The target was the tRNA threonylcarbamoyladenosine biosynthesis protein TsaE, from the Bacteroidota/Chlorobiota group.

Target sequence: MKAALTLADLLPCETDTPEATRALGKHLARRLHPGDVVALYGELGSGKTQLVKGIAEGLGIPEAEVNSPTFTLLHIYLGGRLPLYHFDAYRLRQLEEFYALGYEEYFFGEGVSIVEWAERIEPLLPPYALRLHLEHLGNNRRRITYWPT

Starting minibinder sequence: DKEEELEELEDELVEAKAKLRKSWKEVVKVERKIFLVLIEIKKAGDDDKEELKELLEELKELREERAELKKEYRELYKEFNEIRREYQEVANQ

A model of the two together, with the target as the first chain:
């Protein structure tokens, strides 16, 4: 089992195409284990969904037809190495909506949780969550960083 | 023998992460109860003083339980980070 140390060979990273961002996601997927929570930060268009598509593909989810669950808060993808619990807090108004969803079942389950717009649920994030920031650098360029602070 | 040391630390890290996850799960359970009680307090209004009193007492007890659980998880988080730092130091040798 490889610990978070292996992320130093992947991040920080700059990508210059959506395909490169997906490729980074595929590599990150190899480092994920049951119960991991990945928190994604970044503005609209920063590449969060592309990264999630890459992670799903790297987990072996057959189609990788991942779309952000902006209105439903959660999409569940099965069929890969691990279940993928894909959350999107973009439209979240109050934390009550996340509680009503029963989010803890997924965070403490056997799959991997990925949260887009994670700043909106910051009080709910476990202290061991992997926090990734995606920054738009212009054109198709993105910068992806992490901080286990 | 570096390889063996790293493997042992990896095992310790996995165990420490599992303990931390379990401890955090207990905090989350209490947070959910607090959330539900706060909703009931909001619904009770001023006209049902006995119900409000019971809810406020329950809230106080839950907040005390939360404080104790958070103390435990902070100790486990500290332990987890110490193991992670030790792993990093050995790996960089």
């Amino acid at each position: 089992m490889k610990a978070a140390l292996t992320l130093a060979d992947l991040l920080p990273c700059e990508t210059d195409t959506p395909e490169a961002t997906r490729a980074l996601g595929k590599h990150l997927a190899r480092r994920l284990h049951p119960g991991d929570v990945v928190a994604l930060y970044g503005e609209l268009g920063s590449g969060k969904t592309q990264l999630v598509k890459g992670i799903a593909e790297g987990l072996g989810i057959p189609e990788a037809e991942v779309n952000s669950p902006t209105f439903t808060l959660l999409h569940i993808y099965l069929g890969g190495r691990l279940p993928l619990y894909h959350f999107d807090a973009y439209r979240l108004r109050q934390l009550e909506e996340f509680y009503a969803l029963g989010y803890e079942e997924y965070f403490f389950g056997e799959g991997v949780s990925i949260v887009e717009w994670a700043e909106r649920i910051e009080p709910l994030l476990p202290p061991y969550a992997l926090r990734l920031h995606l920054e738009h650098l212009g054109n198709n360029r993105r910068r992806i960083t992490y901080w286990p602070t | 023998d570096k390889e063996e040391e790293l493997e042992e630390l990896e095992d310790e890290l996995v165990e420490a992460k599992a303990k931390l996850r379990k401890s955090w799960k207990e905090v989350v359970k209490v947070e959910r109860k607090i959330f539900l009680v706060l909703i009931e307090i909001k619904k009770a209004g001023d006209d049902d003083k006995e119900e409000l009193k019971e809810l406020l007492e329950e809230l106080k007890e839950l907040r005390e339980e939360r404080a104790e659980l958070k103390k435990e998880y902070r100790e486990l988080y500290k332990e987890f980070n110490e193991i992670r730092r030790e792993y990093q130091e050995v790996a960089n040798q």

Nothing was measured in the laboratory; all structures and effects on binding are a model's predictions.

Trial 1 made the mutation F35→V in the first helix of the starting binder, which had no reliable pose from which to read contacts. Predicted binding was reduced. The valine variant could not be placed either, so the structures offered no explanation. The starting design remained the template, the best design so far, on which the next trial was built.

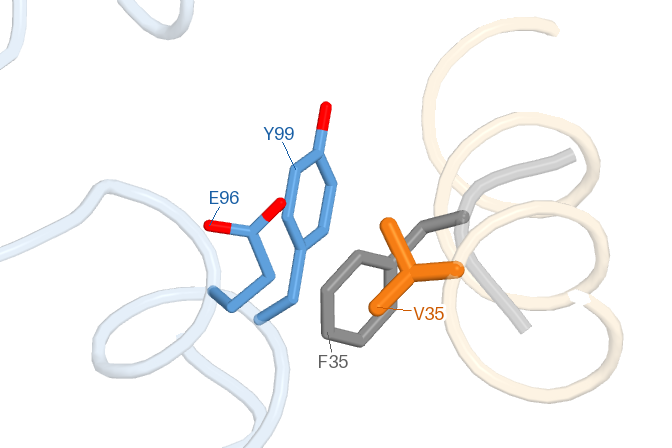
F35→V near target E96 and Y99, with the old side chain gray, the new one orange and target residues blue. These views use one predicted model apiece and draw its polar contacts as dashes; only those that persist from model to model count as bonds in the text.

Trial 2 made Y77→D in the second helix, where the tyrosine's contacts were likewise unknown. Predicted affinity rose sharply, and D77 entered the template. The binder now adopted a defined pose, yet D77 had no consistent partner on the target. The bulky tyrosine may have obstructed docking, but the contacts did not establish a cause.

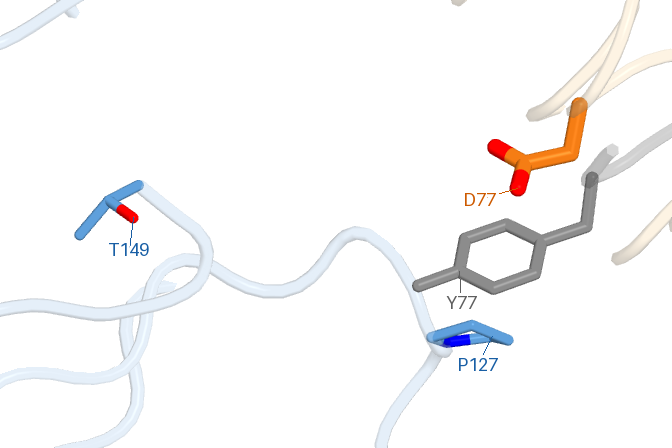
Y77→D, shown with target P127 and T149.

Trial 3 combined R21→S with Y73→F. Binder R21 had rested against target G35 and Y128, and Y73, in the second helix, against target P127 and Y128. The variant was predicted to bind far more weakly and was dropped. It had no dependable pose. Losing either the arginine's reach or the tyrosine's hydroxyl could have been responsible.

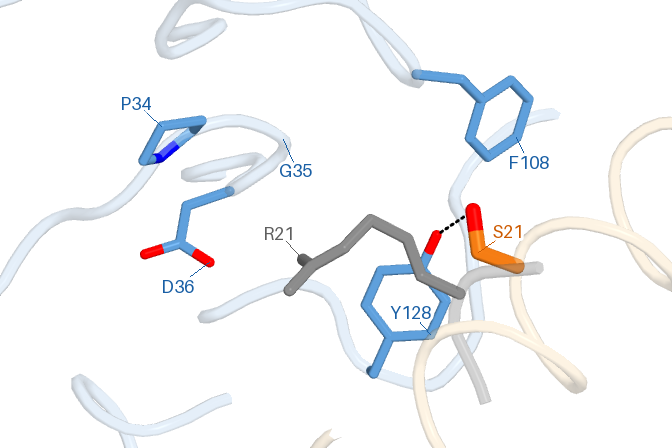
R21→S, with target G35, D36 and Y128.

Trial 4 put two aromatic residues into the first helix, E10→W and R21→Y. E10 had only grazed target K2, while R21 lay against target G35 and Y128. Predicted affinity fell steeply, leaving the template as it was. Again the binder could not be placed. Two losses involving R21 hinted that this site preferred a long, positive side chain, though neither isolated it.

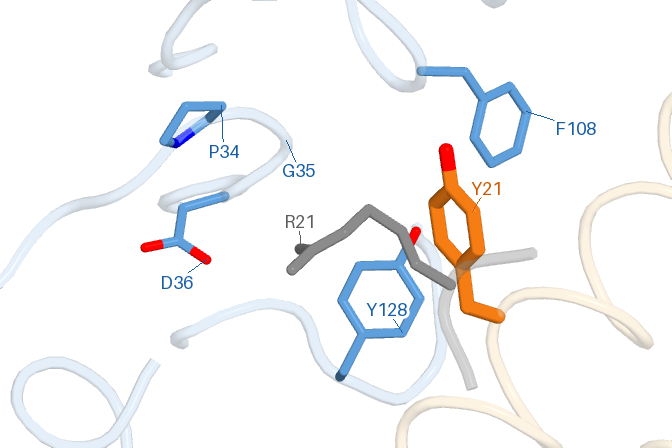
R21→Y, with target G35, D36 and Y128.

Trial 5 tested R32→L alone. This first-helix arginine had packed against target Y99, hydrogen-bonded to its backbone and formed a salt bridge with target E104. The mutation was expected to reduce affinity greatly and was not kept. No reliable pose remained. Leucine can offer packing but neither polar interaction, so those bonds probably helped anchor the helix.

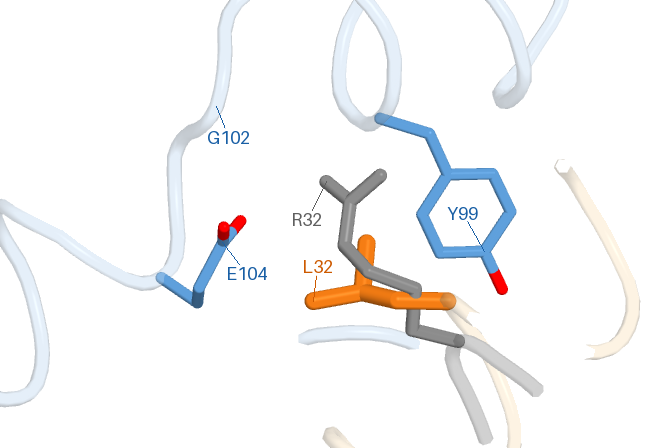
R32→L beside target Y99, G102 and E104.

Trial 6 paired R32→L with F35→V. In the template, R32 engaged target Y99 and E104, and F35 leaned on target E96 and Y99. Predicted binding was greatly reduced, and the pair was discarded. The binder again lacked a settled pose. Since R32→L had done that by itself, little could be learned about the valine.

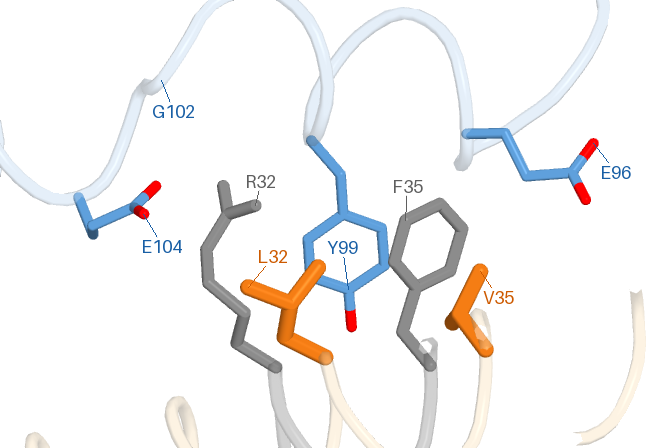
R32→L and F35→V, with target E96, Y99 and E104.

Trial 7 introduced K17→M and E31→M along the first helix. K17 had made no lasting contact, and E31 had just brushed target Y99. The variant was predicted to bind more tightly, and both mutations joined the template. M17 packed against target Y128 and M31 against target L124, while binder V14 gained contact with target M1. Flexible nonpolar chains plausibly suited these aromatic and aliphatic partners better than charges did, although either mutation might have supplied the gain.

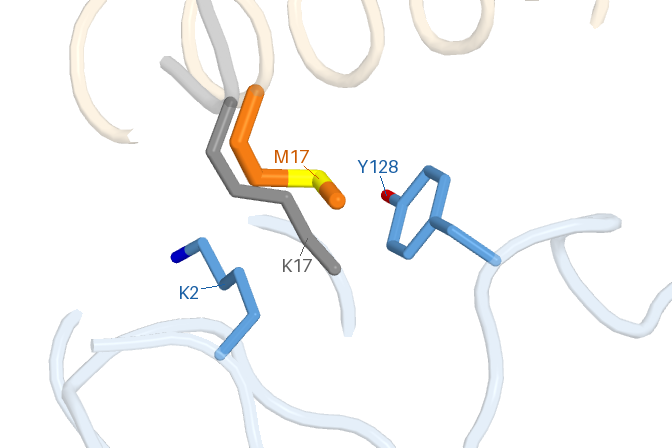
K17→M, with target K2 and Y128.

Trial 8 made M17→E and F35→W, replacing the methionine on target Y128 and the phenylalanine on target E96 and Y99. A large fall in predicted affinity ruled the pair out. The pose shifted: E17 merely skimmed target M1, and W35 retained only Y99. Binder L13, V14 and R32 lost their packing against target L5, M1 and Y99, respectively. A charge at a nonpolar contact, a larger ring, or both may have displaced the helix.

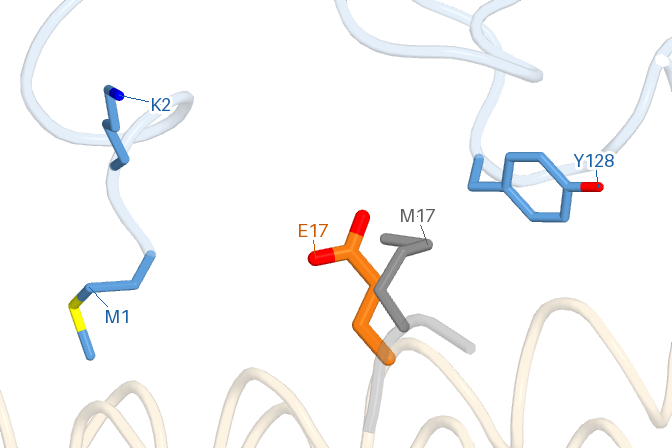
M17→E, with target M1, K2 and Y128.

Trial 9 combined L13→I and L20→F in the first helix. L13 had sat against target L5, and L20 had lightly touched target Y128. Predicted binding was much weaker, so the template stood. I13 still met L5, and F20 reached target P127 and Y128, but binder Y73 lost its contact with Y128. The new ring may have competed for that surface, though an effect of the isoleucine could not be excluded.

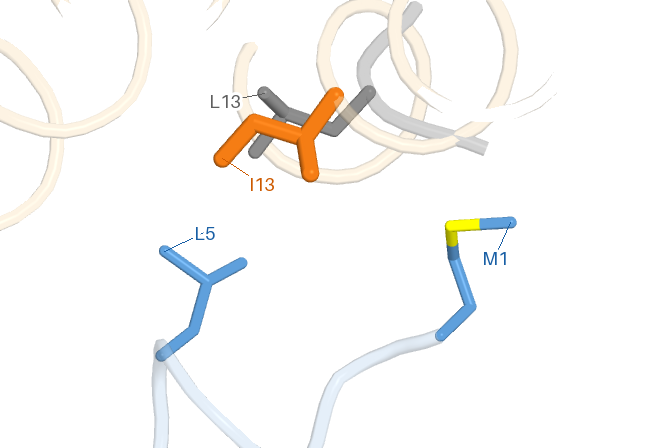
L13→I, with target M1 and L5.

Trial 10 coupled L20→F with F35→L, altering a marginal contact with target Y128 and the packing against target E96 and Y99. Predicted affinity dropped sharply, and neither mutation was retained. There was no trustworthy pose to inspect. F20 had now appeared in two large losses, which made it suspect, but it had not been tested alone.

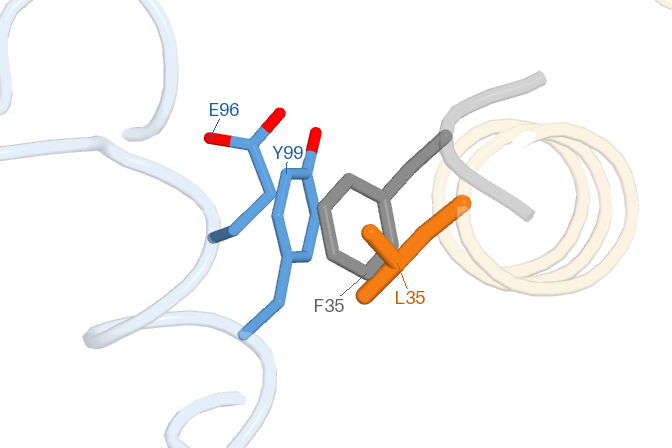
F35→L beside target E96 and Y99.

Trial 11 made R21→K. In the current template, the arginine lay against target G35, F108 and Y128 and formed a salt bridge with target D36. Predicted binding was improved, and K21 was carried forward. Lysine kept G35, Y128 and the salt bridge and added a hydrogen bond to the backbone of target P34. It gave up F108, and binder V14 lost target M1. The slimmer side chain probably fitted this loop better while preserving the charge that serine and tyrosine had lacked.

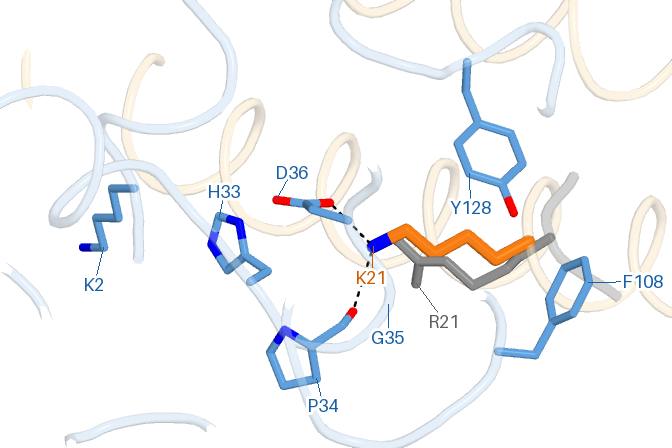
R21→K, with target P34, G35, D36, F108 and Y128.

Trial 12 made M31→H and K42→I in the first helix. M31 now had only glancing contacts with target Y99, P123 and L124, as did K42 with target E96. The pair was expected to reduce affinity and was set aside. H31 brushed only Y99, and I42 found no steady partner. Histidine may have suited the nonpolar patch less well, or removing the lysine may have cost an attraction to E96.

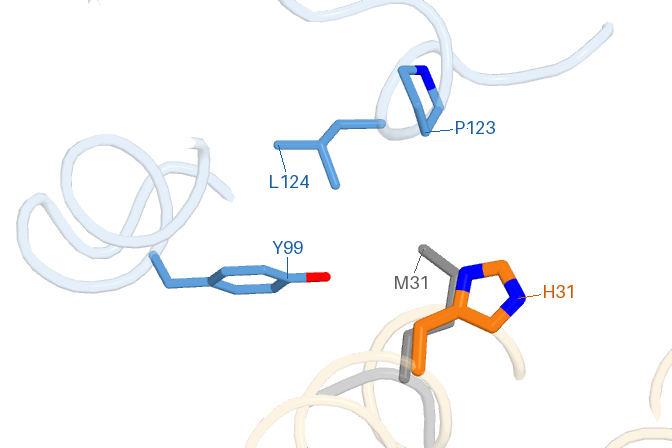
M31→H, with target Y99, P123 and L124.

Trial 13 combined R32→H and F35→H. R32 had bonded to target E104 and the Y99 backbone, while F35 rested on target E96 and Y99. The variant was predicted to bind more weakly and was not adopted. Both histidines preserved their predecessors' packing, but H32 lost the backbone bond and exchanged the salt bridge for a hydrogen bond. Binder V28 also lost contact with E104. The shorter, mostly neutral histidine seemed only a partial substitute for arginine.

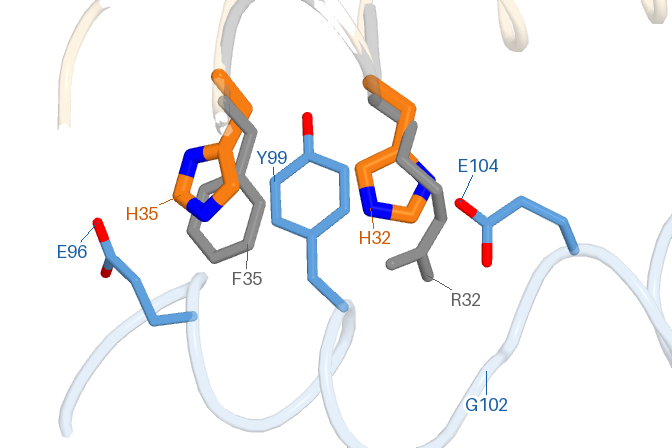
R32→H and F35→H, with target E96, Y99 and E104.

Trial 14 tested M31→I alone, at the methionine loosely touching target Y99, P123 and L124. Predicted affinity fell, so M31 stayed. Isoleucine kept just a faint contact with Y99. Being nonpolar was apparently not enough here, and methionine's longer, unbranched chain probably mattered for reaching P123 and L124.

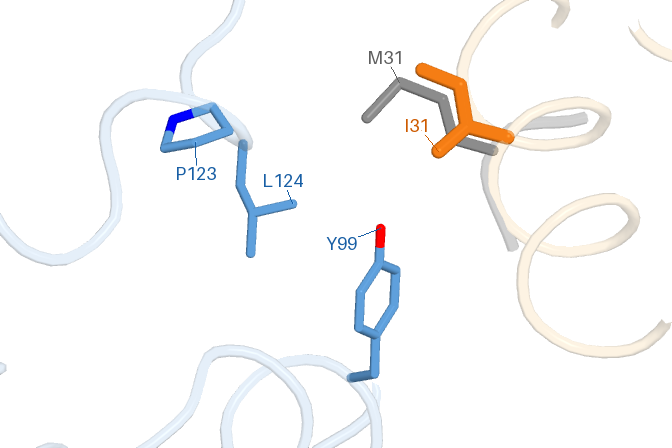
M31→I, with target Y99, P123 and L124.

Trial 15 made F80→Y at a second-helix position with no consistent target contact. Predicted binding was essentially unchanged, and the template kept F80. Y80 found no partner either, which likely left its hydroxyl with little to do. Binder R84 gained a hydrogen bond to the backbone of target T149, without evident benefit.

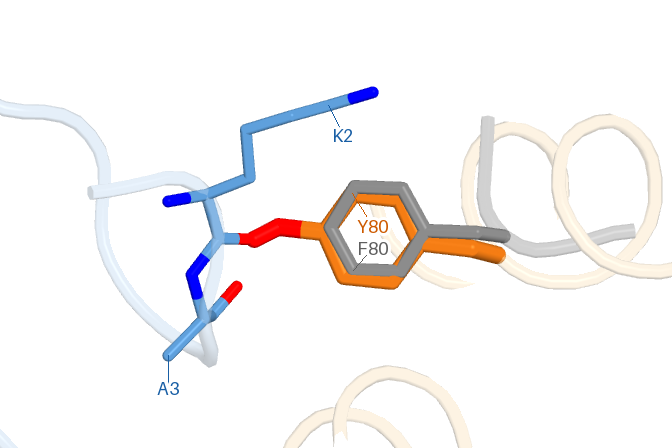
F80→Y, with target K2 and A3.

Trial 16 made Y73→R, replacing the ring that lay on target P127 and Y128. Predicted binding was severely reduced, and Y73 was retained. R73 made no stable contact, and the binder moved. Its V14, L20 and W24 picked up target M1, P127 and L124, respectively, but W24 left target Y128, and K21 lost its bonds to target P34 and D36. The tyrosine's packing probably held the orientation on which those interactions depended.

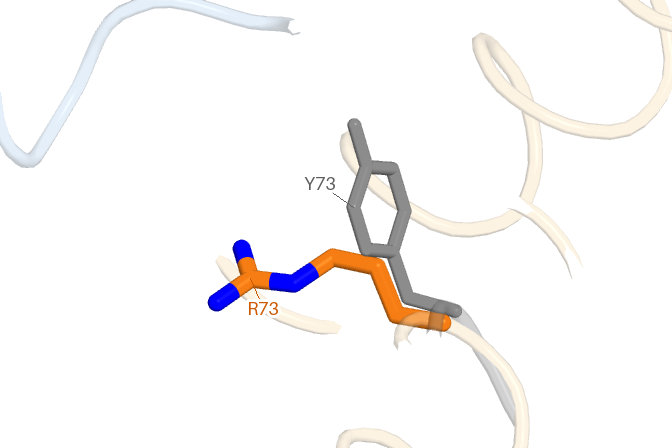
Y73→R, with the old binder laid onto the new pose and no target residue near enough to draw.

Trial 17 paired V28→A with F35→H. In the first helix, V28 had contacted target E104 and F108, and F35 target E96 and Y99. Together the mutations were expected to enhance affinity, and both entered the template. A28 touched only F108, while H35 kept both partners. The contacts did not explain the gain, though alanine may have eased crowding or stabilized the helix. With H35 tolerated here, R32→H became the likelier cause of the loss in trial 13.

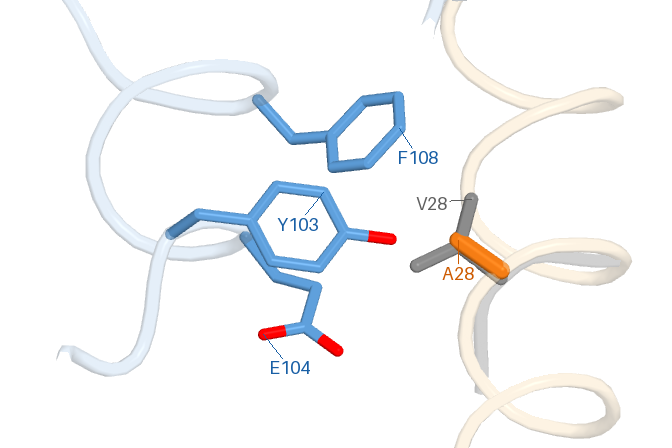
V28→A, with target Y103, E104 and F108.

Trial 18 applied F80→Y to this template, in which F80 now rested against target A4. Predicted affinity stayed about level, and the mutation was not kept. Y80 only grazed A4, suggesting that this contact contributed little.

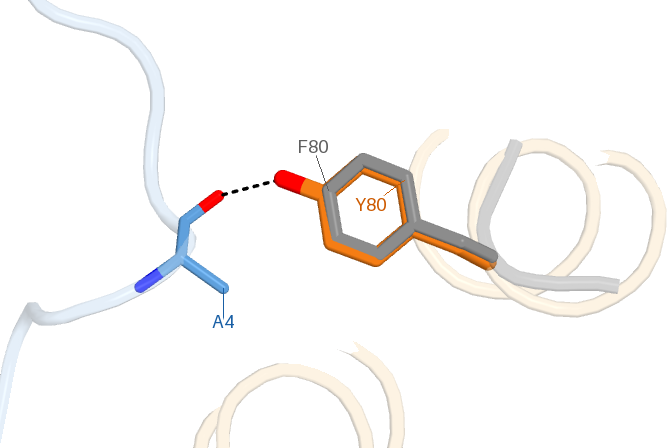
F80→Y beside target A4.

The best design overall came from trial 17 and carried K17→M, R21→K, V28→A, E31→M, F35→H and Y77→D. It had a confidently modelled interface and was predicted to bind far more tightly than the starting binder.

Final sequence: DKEEELEELEDELVEAMAKLKKSWKEVAKVMRKIHLVLIEIKKAGDDDKEELKELLEELKELREERAELKKEYRELDKEFNEIRREYQEVANQ

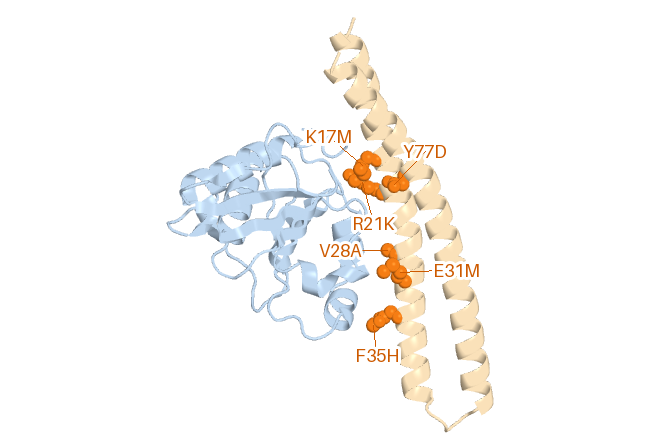
The final complex, with the target pale blue, the binder pale orange and side chains that differ from the start as orange spheres.

The predictions favored a helix with two positive anchors and mostly nonpolar packing between them. Binder position 21 did best with lysine, reaching target D36 and the P34 backbone, and position 32 with arginine, reaching target E104 and the Y99 backbone. Between these, binder W24 covered target F108 and P126 through Y128, and binder K25 also met F108, though neither W24 nor K25 was mutated. From the second helix, the ring of Y73 supported the pose against target P127 and Y128.

Around that core, the predictions favored flexible methionines at binder 17 and 31, facing target Y128 and L124, and a small residue at 28 together with a modest ring at 35, each pair having been gained as a unit. Aspartate was strongly preferred to tyrosine at 77 despite making no steady contact. At the edge, binder E10 and L13 met target L5, and position 80 accepted phenylalanine or tyrosine.

The clearest changes to avoid were leucine at binder 32, arginine at 73 and, less severely, isoleucine at 31. Valine at 35 also reduced predicted binding, though it was tested alone only before a pose emerged. Phenylalanine at 20, glutamate at 17, tryptophan or leucine at 35 and an uncharged residue at 21 all accompanied large predicted losses, but only alongside other mutations.